# Variants of a minibinder against a coral F5/8 type C domain protein

The target was an F5/8 type C domain-containing protein from stony corals (Scleractinia), possibly a single domain of the full protein.

Target sequence: MSEFDSELYFRVAFFAFLIPLGSADCVDLDLGIENERISDRNITASSVQNASTPAKNGRLNYTSGSSWCARPSDTNPYVQIDLQTLYIICAVSIQGNSQADHWVKNYTLQFSNNGTTWMVYRENGQIKTFEGNSDRASEVKHVLYESVEAHYLRILPSAYHGAVCMRIEVFGVKRKPGYYFINYL

Its site combined a largely hydrophobic stretch near the N-terminus, an acidic patch and a lysine-bearing loop near the C-terminus. The binder was a three-helix design of 70 residues.

Starting sequence: MTLEDRLNLTLEEREKRRKIFEKTTEEHEARYLRIMALFKSGAISQEQFVEQMKALRKDMLEFLEMMRAM

Predicted starting complex, target first:
């Protein structure tokens, strides 16, 4: 076999041995917002309501204070997570404010590889609007059925009760050689 | 365990599963990269490359099935 034929065979065999991953394989693999593996400086927001509602309080199951809350005048509220490297995103969980009847009722997602160019998360060609919370404390979790690779992720509230407040967790896996992601069916 | 069960795990249960997943997939990645390097260098034949990649793939699939079941 010539060197050219070996290189072509190598490329074909490479694809034949890759392991497909779907969202169902990583829905339980949290990225560490709740347990602080993602540091406070990597959780930012479009605005904060006041000093008691910073972005870093937007961690799932945080109860030592208020959640993140946006300023009422903020017309495009979001929380942004710097994942520090490229991840495949599989699921998102959301809760309301632990200390007030304030919660996000619906939200969309955006993702970026560089922090400046943003893509809107879509399913079946349409912007996906997720149902959020209907109370302070219940965790509402959604699986992403379309492929998302992100260095940065934004959660963007589109409807709320009381005020825009939320706590979140994100689930996924770091990109690794030997795997490729397929859309969850 | 069902997908619905895995969606509702406690933090402690998720941390245990995450540590197993991360450790094992790191080990699989290292095996993958080693096999690729050996083949590119000519240290193993095409037949050996295919055999070793099939073994790794089998281990990776069995691991994912184990994670889904536990």
């Amino acid at each position: 076999m010539s060197e050219f034929d070996s290189e072509l065979y190598f490329r074909v065999a490479f694809f034949a041995f890759l392991i497909p991953l779907g969202s169902a394989d990583c829905v339980d693999l949290d990225l560490g917002i709740e347990n602080e593996r993602i540091s406070d400086r990597n959780i930012t927001a479009s605005s904060v309501q006041n000093a008691s509602t910073p972005a870093k309080n937007g961690r799932l199951n945080y109860t030592s204070g208020s959640s993140w809350c946006a300023r009422p005048s903020d017309t495009n509220p979001y929380v942004q997570i710097d994942l520090q490297t490229l991840y495949i995103i599989c699921a998102v969980s959301i809760q309301g404010n632990s200390q007030a009847d304030h919660w996000v009722k619906n939200y969309t997602l955006q993702f970026s590889n560089n922090g400046t160019t943003w893509m809107v998360y879509r399913e079946n060609g349409q912007i996906k609007t997720f149902e959020g919370n209907s109370d302070r404390a219940s965790e509402v979790k959604h699986v992403l059925y379309e492929s998302v690779e992100a260095h940065y992720l934004r959660i963007l509230p589109s409807a709320y009760h009381g005020a825009v407040c939320m706590r979140i967790e994100v689930f996924g896996v770091k990109r690794k050689p030997g795997y490729y992601f397929i859309n969850y069916l | 365990m069902t997908l619905e069960d895995r969606l509702n795990l406690t933090l402690e249960e998720r941390e245990k599963r995450r540590k197993i997943f991360e450790k094992t997939t790191e080990e699989h990645e290292a095996r993958y990269l080693r096999i690729m390097a050996l083949f590119k260098s000519g240290a193993i034949s095409q037949e050996q490359f295919v055999e070793q990649m099939k073994a790794l793939r089998k281990d990776m699939l069995e691991f994912l099935e184990m994670m889904r079941a536990m």

All structures were computed, and every verdict on binding came from a prediction of interface quality, not a measurement. Each round compared a variant with the working design, the best one up to that point.

## Round 1: E15D and F39M

Both changes lay in binder helix 2, where E15 hydrogen-bonded to target N35 and F39 rested against target F10. Predicted affinity fell sharply, and the variant could not be placed reliably on the target. A shorter acid may have missed the asparagine, or methionine may have replaced the ring poorly, but the two effects were not separated.

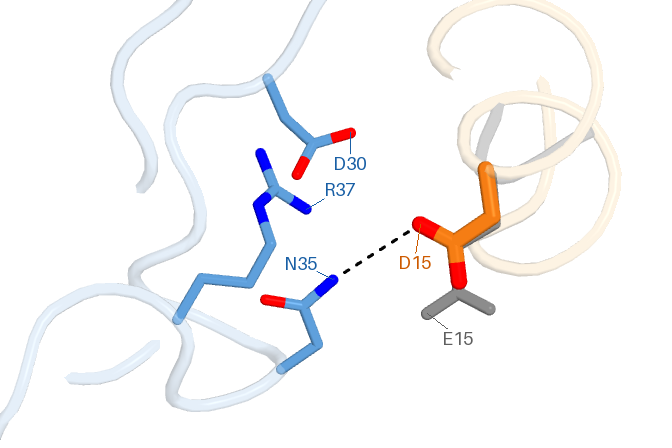
E15D near target D30, N35 and R37, with the old side chain in gray, the new one in orange and target residues in blue. In every panel, a dashed line is a polar contact in that particular model; the text follows the consensus of the predictions, so the two can differ.

## Round 2: R18Y

In helix 2, binder R18 touched target R37 despite their shared positive charge. By the model, the tyrosine variant was far less likely to bind. Its position was uncertain, but the result suggested that arginine contributed something that outweighed any repulsion.

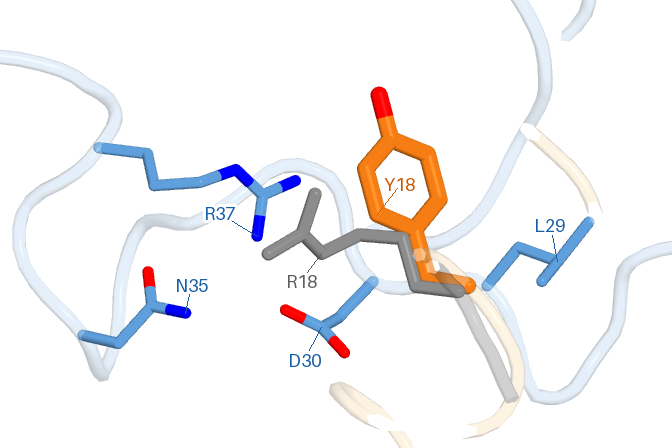
R18Y overlaid on the earlier pose, with target L29, D30, N35 and R37.

## Round 3: R14Q

Binder R14, in helix 2, formed salt bridges with target D30 and E34 and contacted D28 and F171. With glutamine, the modelled interface deteriorated severely, leaving no dependable pose. A shorter, neutral side chain probably could not stand in for a cation between two acids.

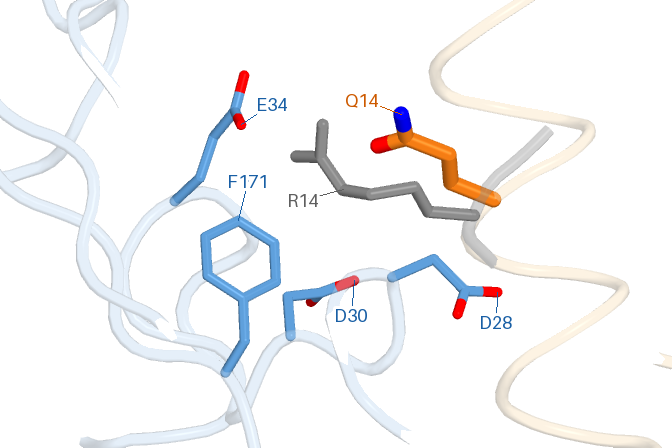
R14Q overlaid on the earlier pose, with target D28, D30, E34 and F171.

## Round 4: R6E

From helix 1, binder R6 made a salt bridge with target D28 and a hydrogen bond to the backbone of target A24. The variant greatly underperformed in silico. Its contacts could not be assigned, though glutamate would presumably lose both interactions and repel the aspartate.

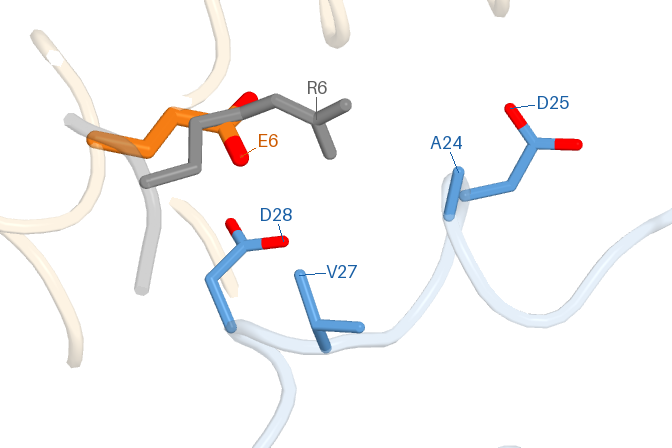
R6E overlaid on the earlier pose, with target A24, D25, V27 and D28.

## Round 5: R6M and T25S

This round replaced binder R6, the partner of target A24 and D28, and T25 in helix 2, which lay against target K176. The pair was far inferior by the score and gave no trustworthy complex. Loss of arginine's polar contacts would fit both this result and round 4, although the serine may have contributed.

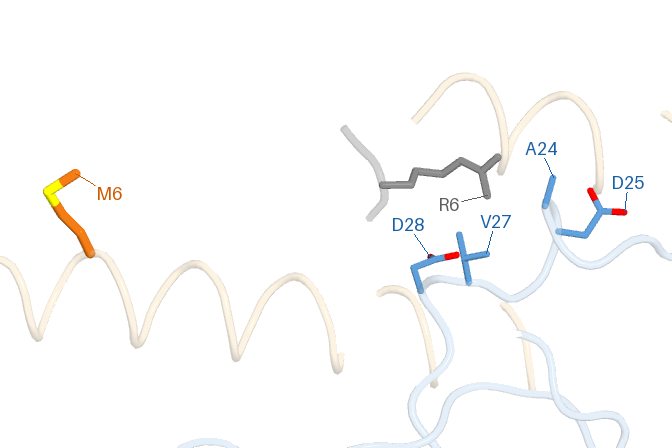
R6M overlaid on the earlier pose, with target A24, D25, V27 and D28.

## Round 6: R68V

Near the end of helix 3, binder R68 formed a salt bridge with target D25. Valine brought a steep fall in predicted affinity, and the binder's placement became unclear. The charge pair, which valine cannot make, may have secured this end of the helix.

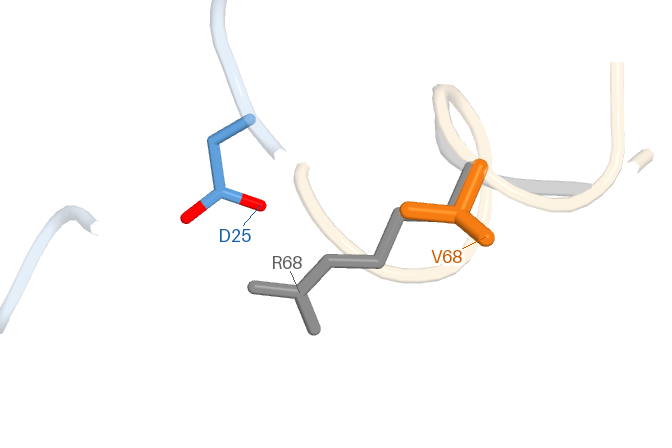
R68V overlaid on the earlier pose, with target D25.

## Round 7: R18K

Binder R18, beside target R37, became lysine, which retained the positive charge. The model rated this variant much less likely to bind and found no convincing pose. Taken with round 2, this suggested that the position depended on arginine's reach or its branched hydrogen-bonding group, beyond charge or bulk alone.

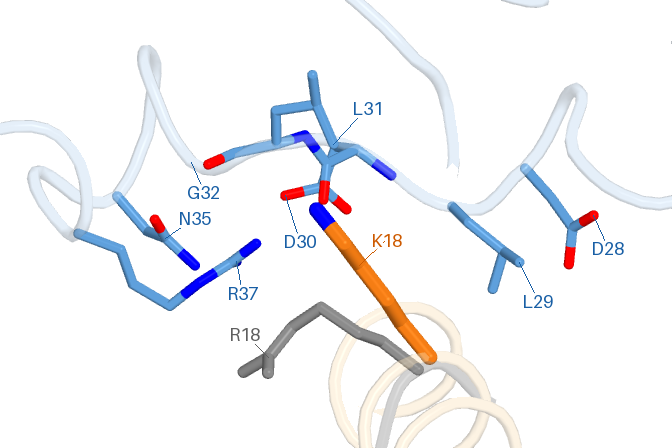
R18K overlaid on the earlier pose, with target residues including L29, D30, N35 and R37.

## Round 8: R68A

Alanine replaced binder R68, the salt-bridge partner of target D25. The modelled interface deteriorated greatly, and no reliable contacts emerged. Alanine suits helices well, so the missing arginine seemed a better explanation for both R68 results than valine's awkward fit in a helix.

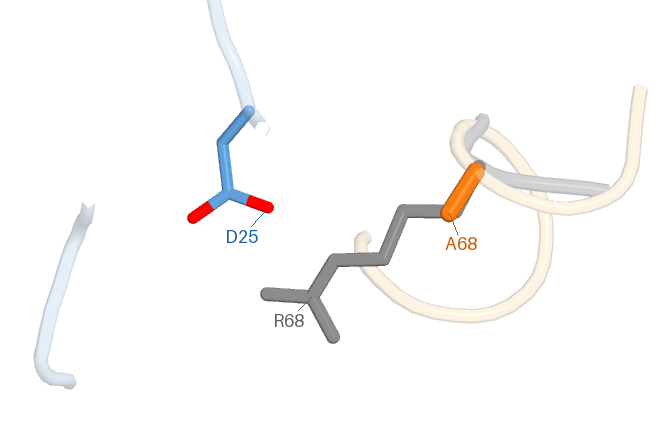
R68A with target D25.

## Round 9: R14E

Binder R14, which bridged target D30 and E34, had its charge reversed. By the score, the variant was far inferior, and its pose was unresolved. As with glutamine, the salt bridges were presumably lost, here with added repulsion from the acidic patch. The starting sequence remained the working design.

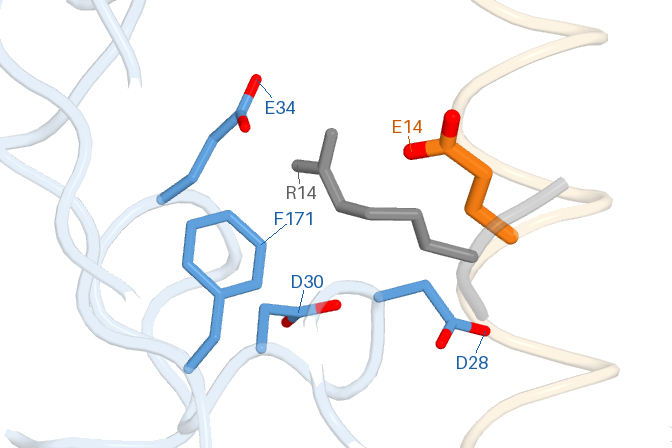
R14E overlaid on the earlier pose, with target D28, D30, E34 and F171.

## Round 10: E26D

Binder E26, in helix 2, only grazed target K176. With aspartate, predicted affinity rose, and E26D entered the working design. D26 formed a salt bridge with that lysine, while binder M36 lost contact with target F14. The shorter side chain probably held the same charge in a better place.

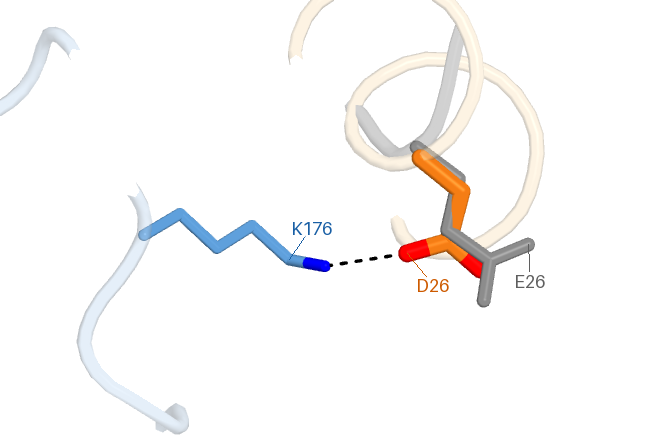
E26D with target K176.

## Round 11: R6V and R17A

Binder R6 and R17, in helices 1 and 2, both formed salt bridges with target D28. R6 also touched target V27 and hydrogen-bonded to the backbone of A24 and D25. In silico, the variant underperformed by a wide margin, with no credible placement. Removing two partners of the aspartate was a plausible cause, but the share due to R17A was unknown.

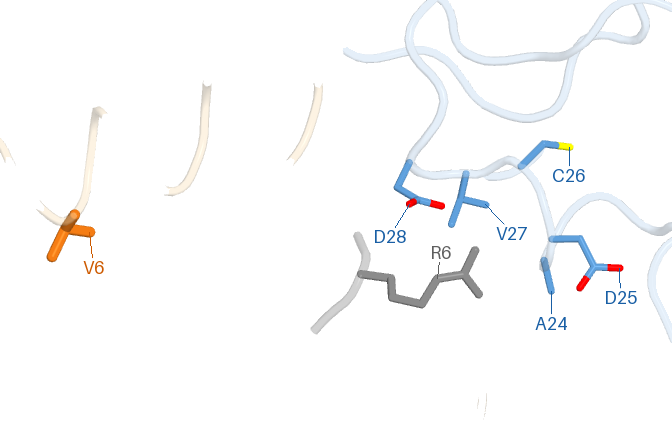
R6V overlaid on the earlier pose, with target A24 through D28.

## Round 12: E29I

In helix 2, binder E29 paired with the charge of target K176 and leaned against P177. Isoleucine made binding much less likely, by the model. The complex was too uncertain to read, but a hydrophobic side chain presumably forfeited the salt bridge, and its branching may have strained the helix.

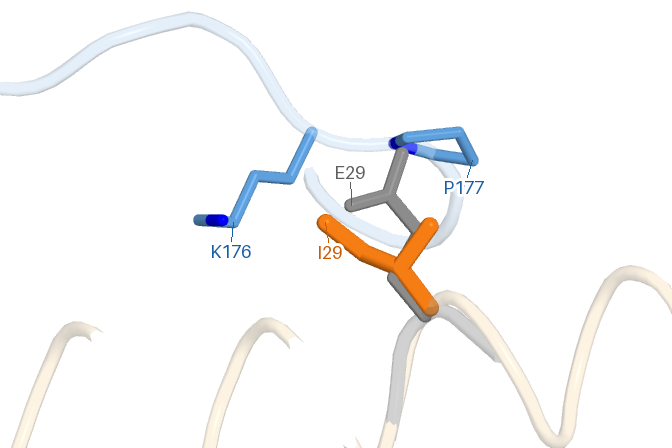
E29I overlaid on the earlier pose, with target K176 and P177.

## Round 13: F21W

Binder F21, in helix 2, sat against target L29 and V173. The modelled interface improved with tryptophan, and F21W joined E26D in the working design. W21 kept both contacts and reached target L21, so the larger ring probably covered this hydrophobic patch more fully. Elsewhere, binder R6 gained close contact with target D28, and binder R57 a hydrogen bond to the backbone of target F17.

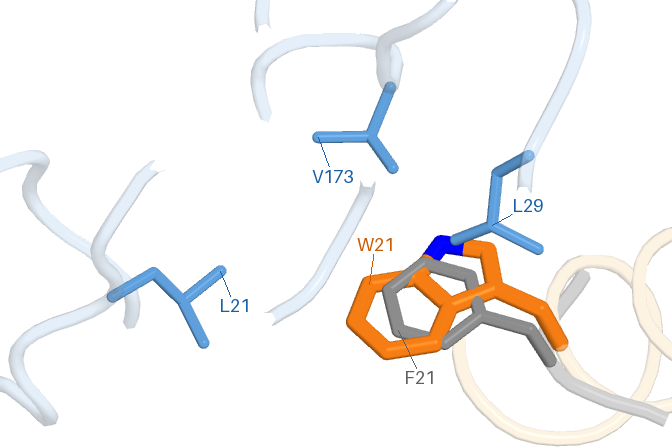
F21W with target L21, L29 and V173.

## Round 14: E22D and K54S

Binder E22, in helix 2, lightly brushed target K174 and K176, while binder K54, in helix 3, had no consistent partner. The variant outperformed the working design in silico, and both changes were carried forward.

Neither new residue made a stable target contact. Binder E29 regained a salt bridge with target K176 and settled against it, while binder T25 lost a hydrogen bond to that lysine and binder R14 lost contact with target D28. These shifts did not clearly explain the gain, and neither change could be credited alone.

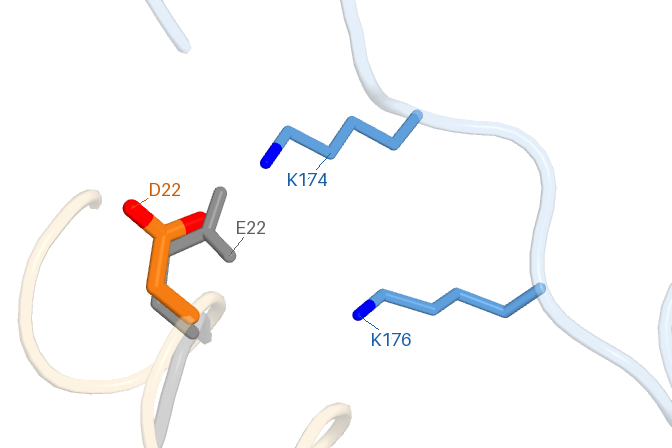
E22D with target K174 and K176.

## Round 15: L11K

Early in helix 2, binder L11 contacted target E34 and N35. Predicted affinity was essentially unchanged with lysine, and the working design kept leucine. K11 touched the same residues without forming a salt bridge, which may explain why its charge added little.

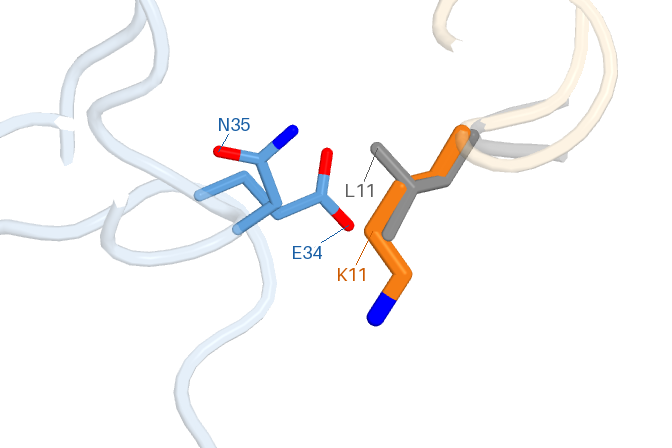
L11K with target E34 and N35.

## Round 16: E29Y

Binder E29 lay against target K176 and P177, with a salt bridge to the lysine. The tyrosine variant was inferior by the score and was set aside. Y29 retained only the proline contact, although binder T25 recovered its hydrogen bond to target K176. As with isoleucine, the lost charge pair was the likely cost.

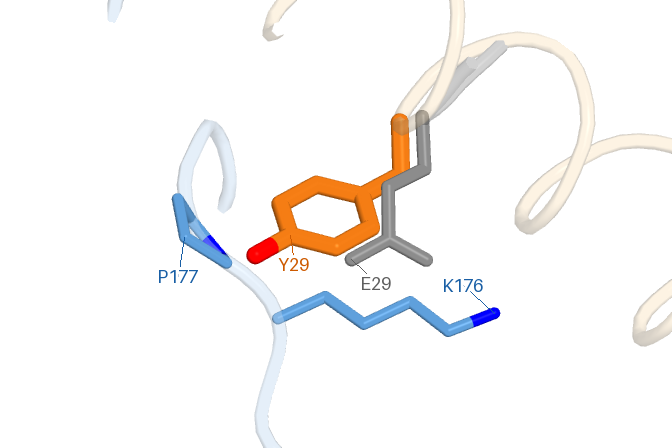
E29Y with target K176 and P177.

## The final design

The best design carried F21W, E22D, D26 in place of E26, and K54S. It far outperformed the start in silico, and its interface was predicted with confidence.

Final sequence: MTLEDRLNLTLEEREKRRKIWDKTTDEHEARYLRIMALFKSGAISQEQFVEQMSALRKDMLEFLEMMRAM

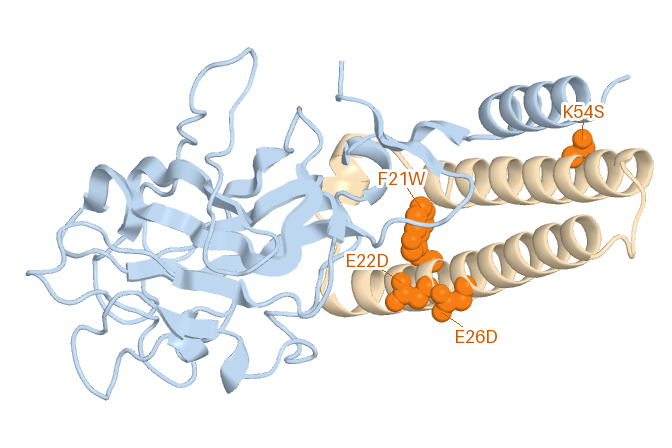
The final complex, with the target in pale blue, the binder in pale orange and side chains that differ from the start as orange spheres.

## What the target wants from a binder

Around the acidic patch, the predictions favored arginines: binder R6 at target D28, R14 at D30 and E34, and R68 at D25. Binder R17 also paired with target D28 but was never changed alone. In the final model, binder R18 hydrogen-bonded to the backbone of target L29, D30 and G172, which may explain why neither lysine nor tyrosine could replace it.

At target K176, the predictions favored acids, with aspartate at binder position 26 and glutamate at 29. Over target L21, L29 and V173, they favored tryptophan at binder position 21. Binder Y32, F39, F49, M53, L56, M60, L61 and L64 covered the hydrophobic stretch from target F10 to L21, though none was tested individually. Binder position 11 accepted leucine or lysine.

The changes to avoid, by the model, were replacing arginine at binder positions 6, 14, 18 or 68, and trading the acid at 29 for an uncharged side chain.